# Fitting a nanobody to HypA

Burying a greasy side chain is usually favorable, but burying a polar one carries a cost unless it finds a partner. A binder faces both at once on HypA, a bacterial hydrogenase maturation factor whose surface mixes hydrocarbon with charge. Every structure and binding outcome here came from a prediction model, and nothing was measured in an assay.

The target sequence: MHELSIALNLVEIVEEAARRAGAECVVAVHLRLGAMSGVVREALEFCFPLAAQDTLLADARLEIEMVPLVLACEPCGREVRPAKGSFRCPFCGTPSAQICQGRELEVSGIEVPDSEPTVEEAETSACSGSEMDDRPGTADGKRDVGR

The starting nanobody: EVQLLESGGGLVQAGDSLRLSCAASGRTSSLNAMGWFRQAPGKEREFVAAISWSDGKTYYADSVKGRFTISRDNAKNTVYLQMNSLKPEDTAIYYCAAVNIFLSLGVDREKYYDYWGQGTQVTVSS

The two are predicted to dock like this:
């Protein structure tokens, strides 16, 4: 399945980035997915937990932002959002092959837990979902956990 | 499914400029970034520069920052590496690379790139 291969590559890339940042697990992966990427969102969402088994992403959420198709319409001199399944300007009807956005397959962010407290705390295994921090700092983790 | 072809390598003197090109063919609509790596004799392959396909943002290794410029031609699925103020240390085989899933955090890691060209030799004599 095409989406399973994509999920496996995504997990591998994200897991390596998380390890470089010193993280023991991944809370969430933020993905920008273009309408014209050739990737079916629901299939990728199905495949992701299968690909993530036995990895730092085993309990991670996959957060997908769909990126709509935007065309450049030369007669109108502007960018337009065509009707679903169309490559035509909705204002003048002219077909366009100039795609401004909609082909994305891009990791826009990776959420990891904050540093553990320094108090005496028993070693825990990889992340469990109930203990995740919802506010990972993309600003301070731009090199490791951001874009 | 995606093929990359480098061109523009050659022999130049220290201080000269050289422009490399990398043309992508095949299923290029799935590409989300392209870049350049280089390998000097006896050394590991190292990152040089990359450019994001979606927003045009550029990335450079510290050793080339200010001297090299990566750019792209959207219409031709081609990226260029303009190399100015060349030094003998820039002597290497330069490889073009491309990727389907872009992760800016790992842009400098060769294992994150799906497709590779055959390489073009750049030799800078002193």
């Amino acid at each position: 399945m095409h989406e399973l291969s994509i999920a496996l590559n995504l997990v591998e890339i994200v897991e390596e980035a998380a390890r470089r940042a010193g993280a023991e697990c991944v809370v969430a992966v933020h993905l920008r997915l273009g309408a014209m990427s050739g990737v079916v969102r629901e299939a990728l969402e199905f495949c992701f937990p299968l690909a993530a088994q036995d990895t730092l992403l085993a309990d991670a959420r996959l957060e997908i932002e769909m990126v709509p198709l935007v065309l450049a319409c030369e007669p109108c001199g502007r960018e337009v959002r065509p009707a679903k399944g169309s490559f035509r300007c909705p204002f003048c009807g002219t077909p366009s092959a100039q795609i401004c956005q909609g082909r994305e397959l891009e990791v826009s962010g990776i959420e990891v837990p904050d540093s553990e407290p320094t108090v005496e705390e028993a070693e825990t295994s990889a992340c469990s979902g109930s203990e995740m921090d919802d506010r990972p700092g993309t600003a301070d983790g731009k090199r490791d956990v951001g874009r | 499914e995606v093929q990359l072809l480098e061109s523009g390598g050659g022999l130049v003197q220290a201080g000269d400029s050289l422009r490399l090109s990398c043309a992508a063919s095949g299923r290029t609509s799935s590409l989300n970034a392209m870049g350049w790596f280089r390998q000097a004799p006896g050394k590991e392959r190292e990152f040089v520069a990359a450019i994001s396909w979606s927003d045009g943002k550029t990335y450079y290794a510290d050793s080339v920052k200010g001297r090299f410029t990566i750019s792209r031609d959207n219409a031709k699925n081609t990226v260029y590496l303009q190399m100015n103020s060349l030094k003998p240390e820039d002597t290497a085989i330069y490889y073009c690379a491309a990727v389907n899933i872009f992760l800016s955090l790992g842009v400098d890691r060769e294992k994150y790139y799906d497709y590779w060209g055959q390489g073009t030799q750049v030799t800078v004599s002193s």

Residues are numbered sequentially along each chain, without an antibody numbering scheme. All substitutions were in the nanobody, and each round was compared with the best design so far, called the reference. The first reference was the starting sequence, which the model could not place on HypA with confidence.

## CDR3 and its surroundings

In round 1, the binder was modified through Ser29→Phe in CDR1 and Asn100→Asp and Leu105→Arg in CDR3, and its predicted affinity fell. Neither version had a trustworthy placement, so contacts could not explain the difference. The starting sequence remained the reference.

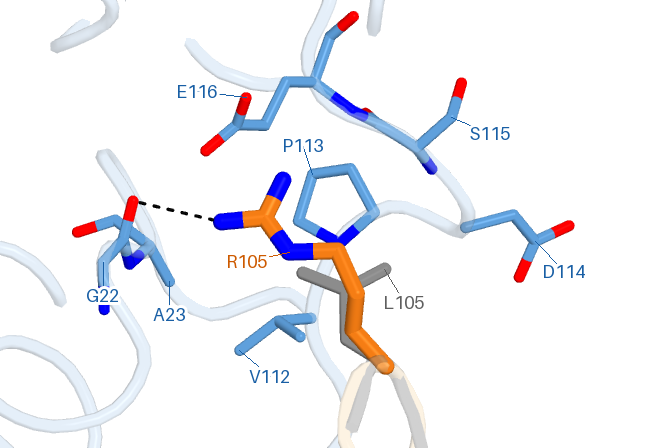
Leu105→Arg near target Val112 to Glu116, with the old binder laid onto the new pose, the old side chain gray, the new one orange and target residues blue. Only one of the repeated predictions is pictured each time, with dashes for its possible hydrogen bonds; some don't hold up in repeat predictions, and the text doesn't count them.

When Asn100→Leu was introduced alone in round 2, the modelled complex was tighter. The nanobody now had a credible placement, with the leucine just grazing the target's Asn9 and Leu105. Such light contact explains little, though exchanging an amide for hydrocarbon may have helped CDR3 settle against the surface. This design became the reference.

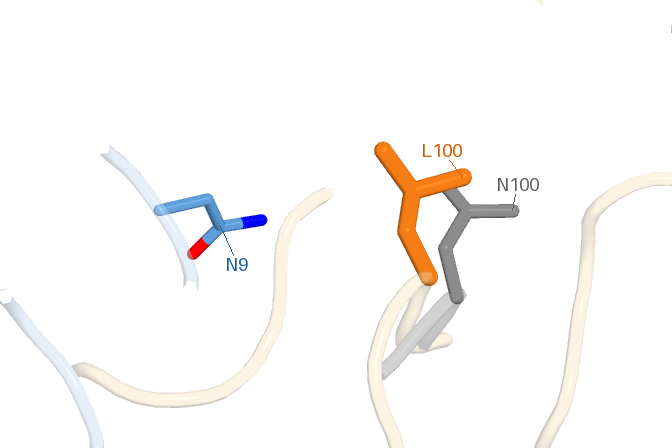
Asn100→Leu beside target Asn9.

Bearing Ser104→Arg, the binder of round 3 was predicted to bind less strongly. The serine had lightly brushed the target's Arg147, and with arginine the docking became uncertain. A long, positive side chain was plausibly a poor neighbor for another arginine. The substitution was dropped.

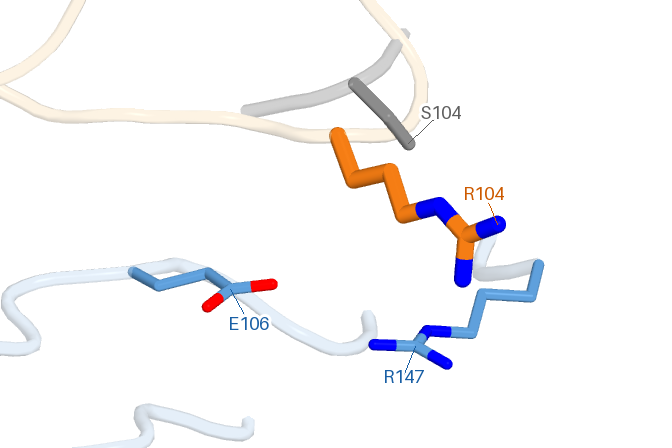
Ser104→Arg with target Glu106 and Arg147.

In round 4, the model suggested that Tyr59→Lys in CDR2, together with Leu105→Thr and Tyr112→Phe in CDR3, left affinity far lower. The binder's Leu105 had rested on target Val145 and Gly146, its backbone hydrogen-bonding to Arg20. Tyr112 had lain against target Ile13 and Glu16 and hydrogen-bonded to the backbone at Ile13 and Ala17, while Tyr59 had only skimmed target Arg147.

The variant could not be placed reliably and was discarded. Shrinking the leucine or removing the hydroxyl at 112 could each have hurt, but the round did not separate them.

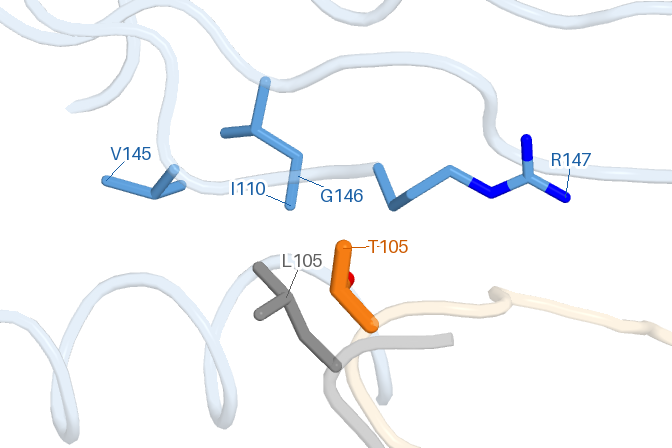
Leu105→Thr near target Ile110, Val145, Gly146 and Arg147, with the variant laid onto the earlier design's pose.

## The strand and the helix

Round 5 modified CDR1 through Asn32→Ser, and predicted affinity fell. The asparagine had both hydrogen-bonded to the backbone of the target's Leu105, a strand residue, and pressed against it. Serine kept the bond but lost the packing, probably because it is shorter. The reference was unchanged.

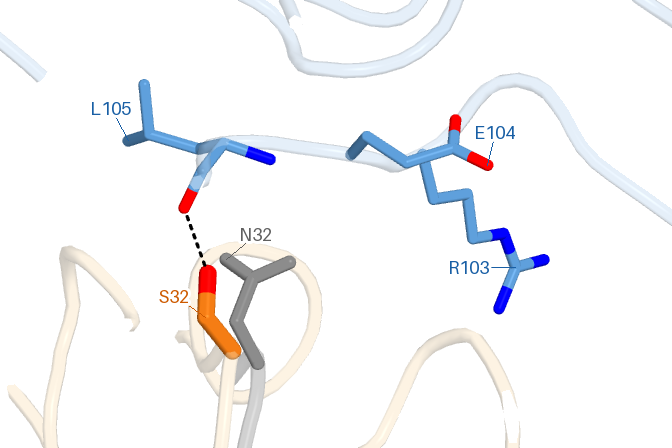
Asn32→Ser beside target Arg103, Glu104 and Leu105.

When Asp114→Asn was introduced into CDR3 in round 6, the predicted complex was much tighter. Aspartate had hardly reached Asn9 on the target's helix, whereas asparagine formed a hydrogen bond with it. The two side chains are nearly the same size, but the amide can donate hydrogen bonds as well as accept them, and has no charge to strip of water. That probably suited a neutral partner. This design became the reference.

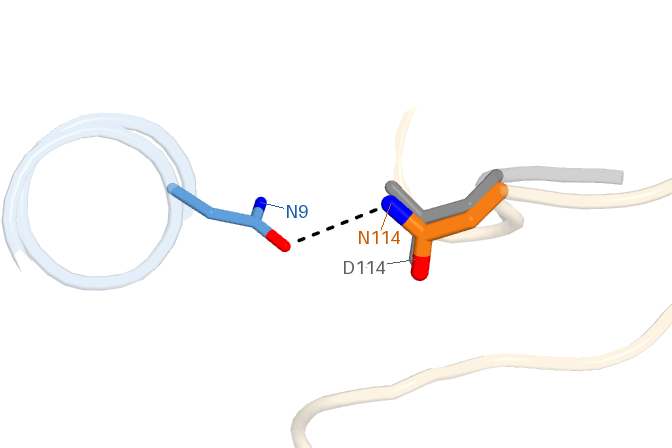
Asp114→Asn with target Asn9.

Bearing Leu103→Glu in CDR3, the binder of round 7 was expected to bind far less strongly. Leucine had nestled against the target's Ile13, Val107 and Arg147, and glutamate retained only Ile13. Its neighbors suffered too: the binder's Ser104 lost its packing and a hydrogen bond with target Arg147, and the binder's Leu105 left target Val145. A charge in this largely greasy spot seems to have unsettled the loop, and it was not kept.

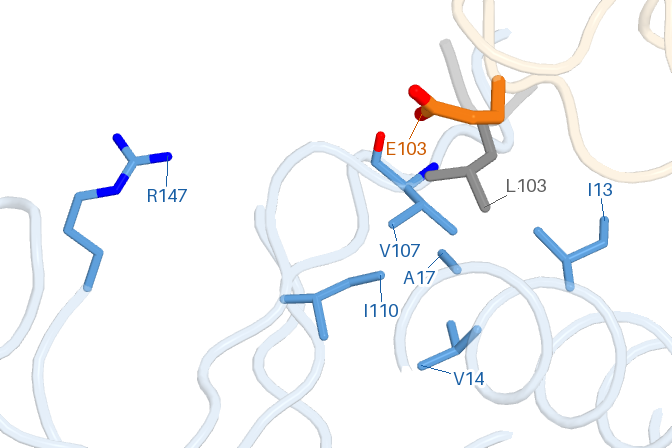
Leu103→Glu among target Ile13, Val14, Ala17, Val107, Ile110 and Arg147.

In round 8, the model suggested that Asn32→Ser, Ser104→Pro and Tyr112→His together left affinity higher. By this stage Tyr112 touched only target Ile13. Histidine kept that contact and added packing and a hydrogen bond with target Glu16. Proline gave up the serine's hydrogen bonds to target Arg147 but lay against both that residue and Glu106. Ser32 again kept its hydrogen bond while losing its packing.

All three were carried into the new reference. Since Asn32→Ser had been unfavorable alone, the gain may have come from the other two, but neither was tested separately.

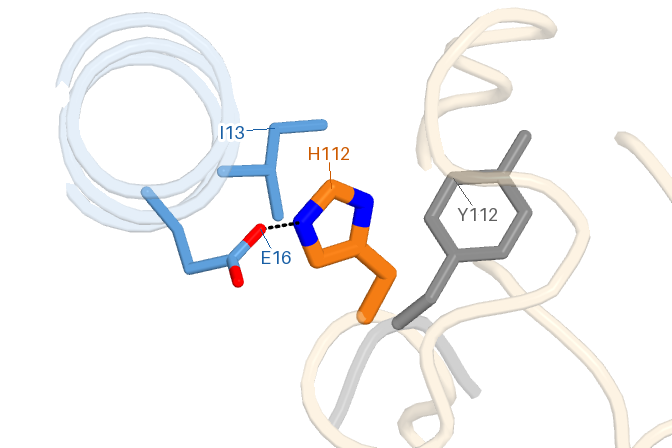
Tyr112→His with target Ile13 and Glu16.

## CDR2 and the hydrophobic stretch of CDR3

Round 9 modified the binder through Ser54→Asp, Leu100→Tyr and Asn114→Thr, and predicted affinity fell steeply. The model no longer settled on a docking. Ser54 in CDR2 had sat against target Glu104, so aspartate risked pairing like charges. Tyrosine added bulk where leucine had grazed target Asn9 and Leu105, and threonine replaced the amide that bonded to Asn9. Any of these could have contributed, and none was kept.

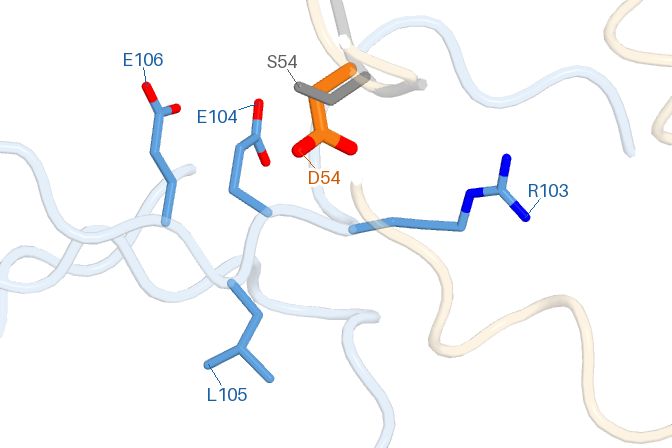
Ser54→Asp near target Arg103, Glu104, Leu105 and Glu106.

When Ile101→Met, Leu105→Phe and Asp108→Asn were introduced in round 10, the modelled complex was much weaker. Ile101 had touched the target's Ile6, Asn9, Leu10, Ile13 and Leu105, and methionine lost the first two while gaining Val107. Phenylalanine lay against target Ala17 and Ile110 instead of Val145 and Gly146. Neutralizing Asp108 removed a salt bridge to target Arg20, and the hydrogen bond from Asn114 to target Asn9 also disappeared. With losses so widespread, no single cause stood out, and the reference stayed.

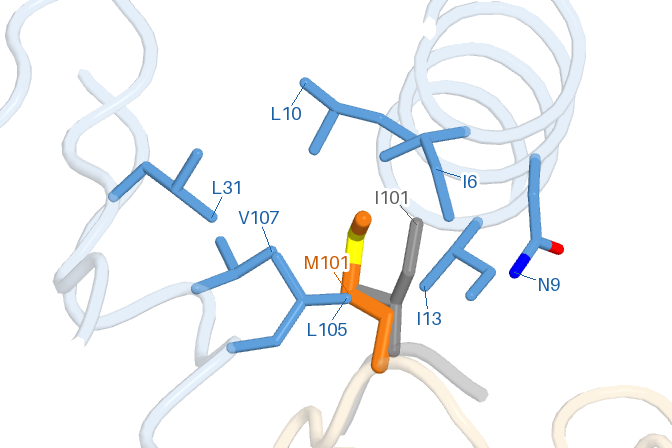
Ile101→Met among target Ile6, Asn9, Leu10, Ile13, Leu31, Leu105 and Val107.

Bearing Pro104→Ser, Leu105→Pro and His112→Tyr, the binder of round 11 was predicted to bind far less strongly. Its pose shifted, and positions 104 and 105 both lost steady contact with HypA. Tyrosine still lay against target Ile13 and Glu16, but hydrogen-bonded to the backbone of Ala17 instead of to Glu16. Two of these substitutions restored earlier residues, which casts suspicion on the backbone-constraining proline at 105 without isolating it. The variant was set aside.

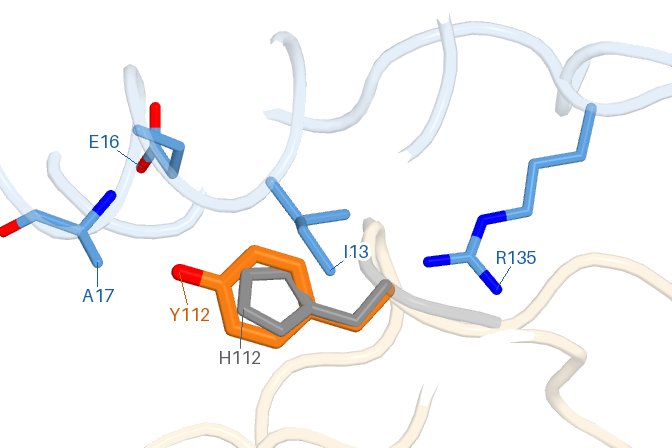
His112→Tyr with target Ile13, Glu16, Ala17 and Arg135, with the old binder laid onto the new pose.

In round 12, the model suggested that Lys57→Gln in CDR2 left affinity about where it was. Neither side chain made a lasting contact with the target, so the charge here apparently mattered little. The reference kept its lysine.

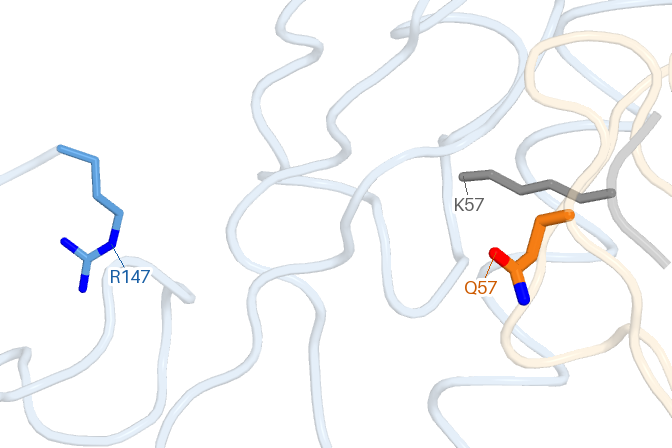
Lys57→Gln with target Arg147.

## Along the CDR3 backbone

Round 13 modified the binder through Phe102→Met, and predicted affinity held roughly steady. Both residues formed backbone-to-backbone hydrogen bonds with the target's Leu105 and Val107, as paired strands do, and both leaned on Glu106. The backbone of the binder's Leu105 gained a hydrogen bond to target Arg20, while Pro104 lost touch with target Glu106. An aromatic ring therefore seemed unnecessary, though phenylalanine stayed in the reference.

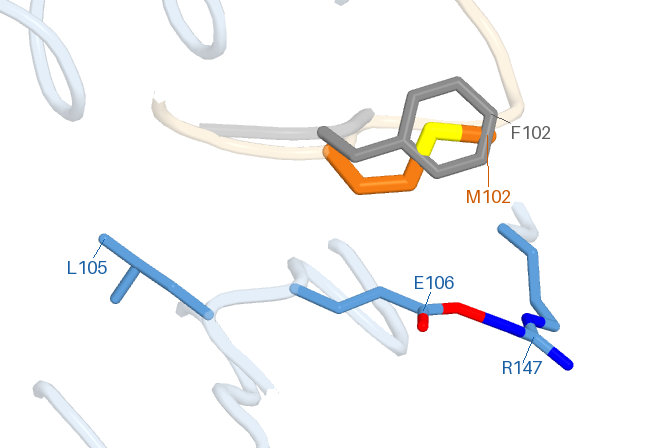
Phe102→Met beside target Leu105, Glu106 and Arg147.

When Ser32→Val, Leu103→Trp and Pro104→Ser were introduced in round 14, the computed complex was far weaker. Valine has no hydroxyl, and the hydrogen bond to the backbone of target Leu105 vanished. Tryptophan kept target Val107 and Ile110, which leucine had been touching, but traded Ile13 for Ala17. Serine lost target Glu106 and only brushed Arg147. The pose shifted, perhaps to accommodate the large ring, although the other substitutions could share the blame. None was retained.

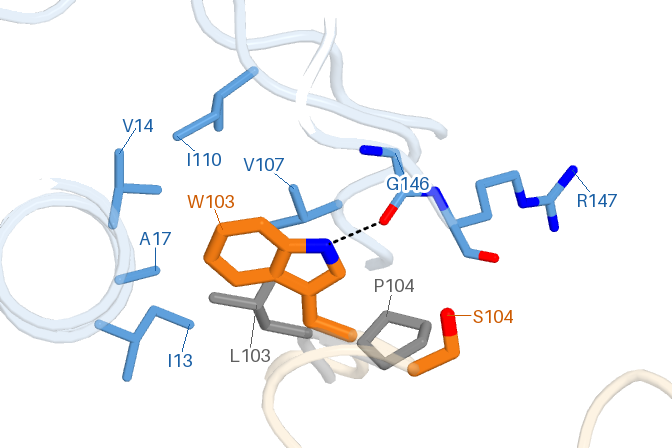
Leu103→Trp and Pro104→Ser near target Ile13, Val14, Ala17, Val107, Ile110, Gly146 and Arg147.

Bearing Gly106→Arg, the binder of round 15 was expected to bind much less strongly. It could not be docked with confidence, yet the glycine had made no steady target contact, so lost contacts offer no explanation. The loop may need glycine's flexibility, or arginine may have brought unwelcome bulk and charge near target Arg20. Glycine stayed.

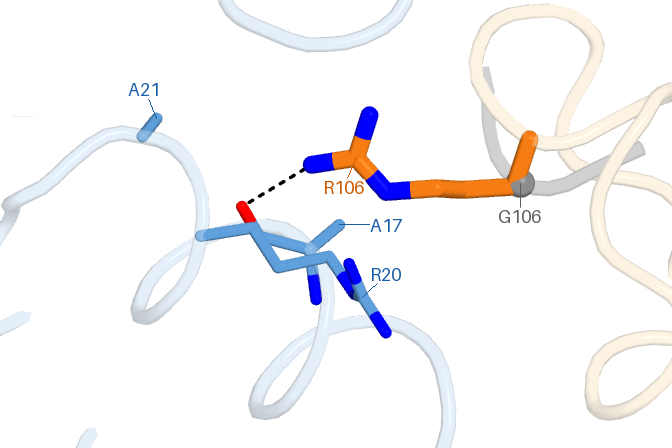
Gly106→Arg near target Ala17, Arg20 and Ala21.

In round 16, the model suggested that Phe102→Gly left affinity far lower. The placement became unreliable, even though glycine can in principle make the same backbone bonds to target Leu105 and Val107. Given that methionine was tolerated, a substantial side chain probably helps by covering target Glu106 and keeping the backbone extended. The reference was unchanged.

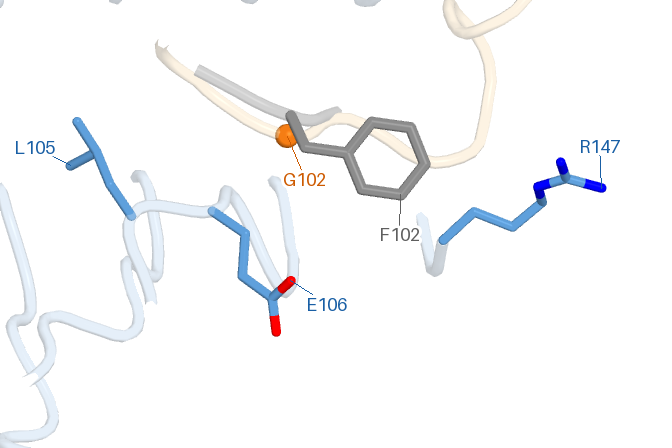
Phe102→Gly beside target Leu105, Glu106 and Arg147.

Round 17 modified the binder through Phe102→His, Pro104→Trp and Arg109→Asp, and predicted affinity fell sharply. No dependable docking remained. Arg109 had formed a salt bridge with target Glu16 while lying against Arg20 despite their like charges, and aspartate would be expected to repel Glu16. The other substitutions put a more polar ring at the strand pairing and a bulky one where proline had met target Glu106 and Arg147. Their effects could not be separated, and all were dropped.

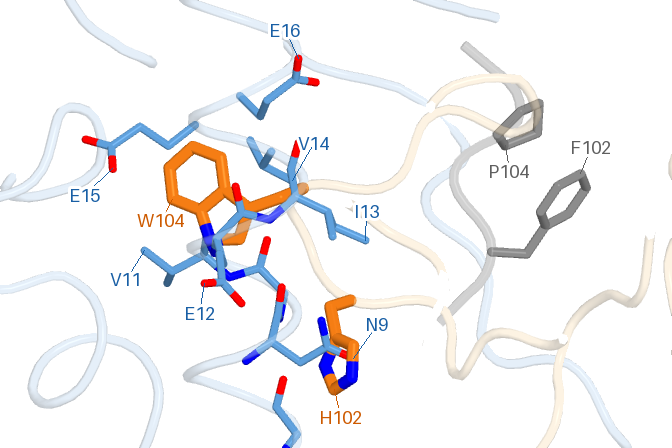
Pro104→Trp and Phe102→His with the target helix from Ile6 to Glu16, with the variant laid onto the earlier design's pose.

## What HypA asks of a binder

The best design overall was the reference from round 8, carrying Asn32→Ser, Asn100→Leu, Ser104→Pro, Tyr112→His and Asp114→Asn. It had a confidently modelled interface and was predicted to bind far better than the start.

Its sequence: EVQLLESGGGLVQAGDSLRLSCAASGRTSSLSAMGWFRQAPGKEREFVAAISWSDGKTYYADSVKGRFTISRDNAKNTVYLQMNSLKPEDTAIYYCAAVLIFLPLGVDREKHYNYWGQGTQVTVSS

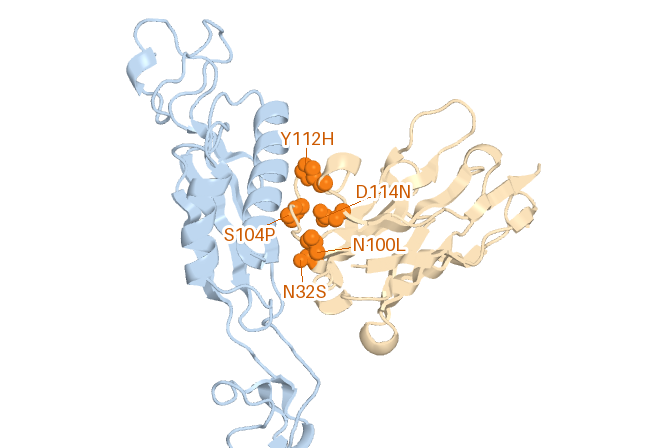
The whole final complex, with the target pale blue, the binder pale orange and the side chains that differ from the start as orange spheres.

The predictions favor a hydrophobic CDR3 stretch that spans the target's helix and strand. The binder's Ile101 and Leu103 fill the greasy surface around target Ile13, with Leu100 at the margin. Position 102 pairs with the strand and takes phenylalanine or methionine. Compact Pro104 meets target Glu106 and Arg147, and the binder's Leu105 covers target Val145 and Gly146.

Around that core, the favored design matches polar partners: binder Asn114 with target Asn9, Asp108 with Arg20, and both Arg109 and His112 with Glu16. Outside CDR3, Ser32 hydrogen-bonds to the target's strand backbone and Ser54 rests on target Glu104. Of these, only the preference for an amide at 114 was isolated as a gain.

The predictions argue against glycine at binder position 102, glutamate at 103, arginine at 104 or 106, and aspartate at 114. More tentatively, because they were tried only in combination, they also discourage bulky rings at 100, 103 and 104, replacing the leucine at 105, and breaking either salt bridge.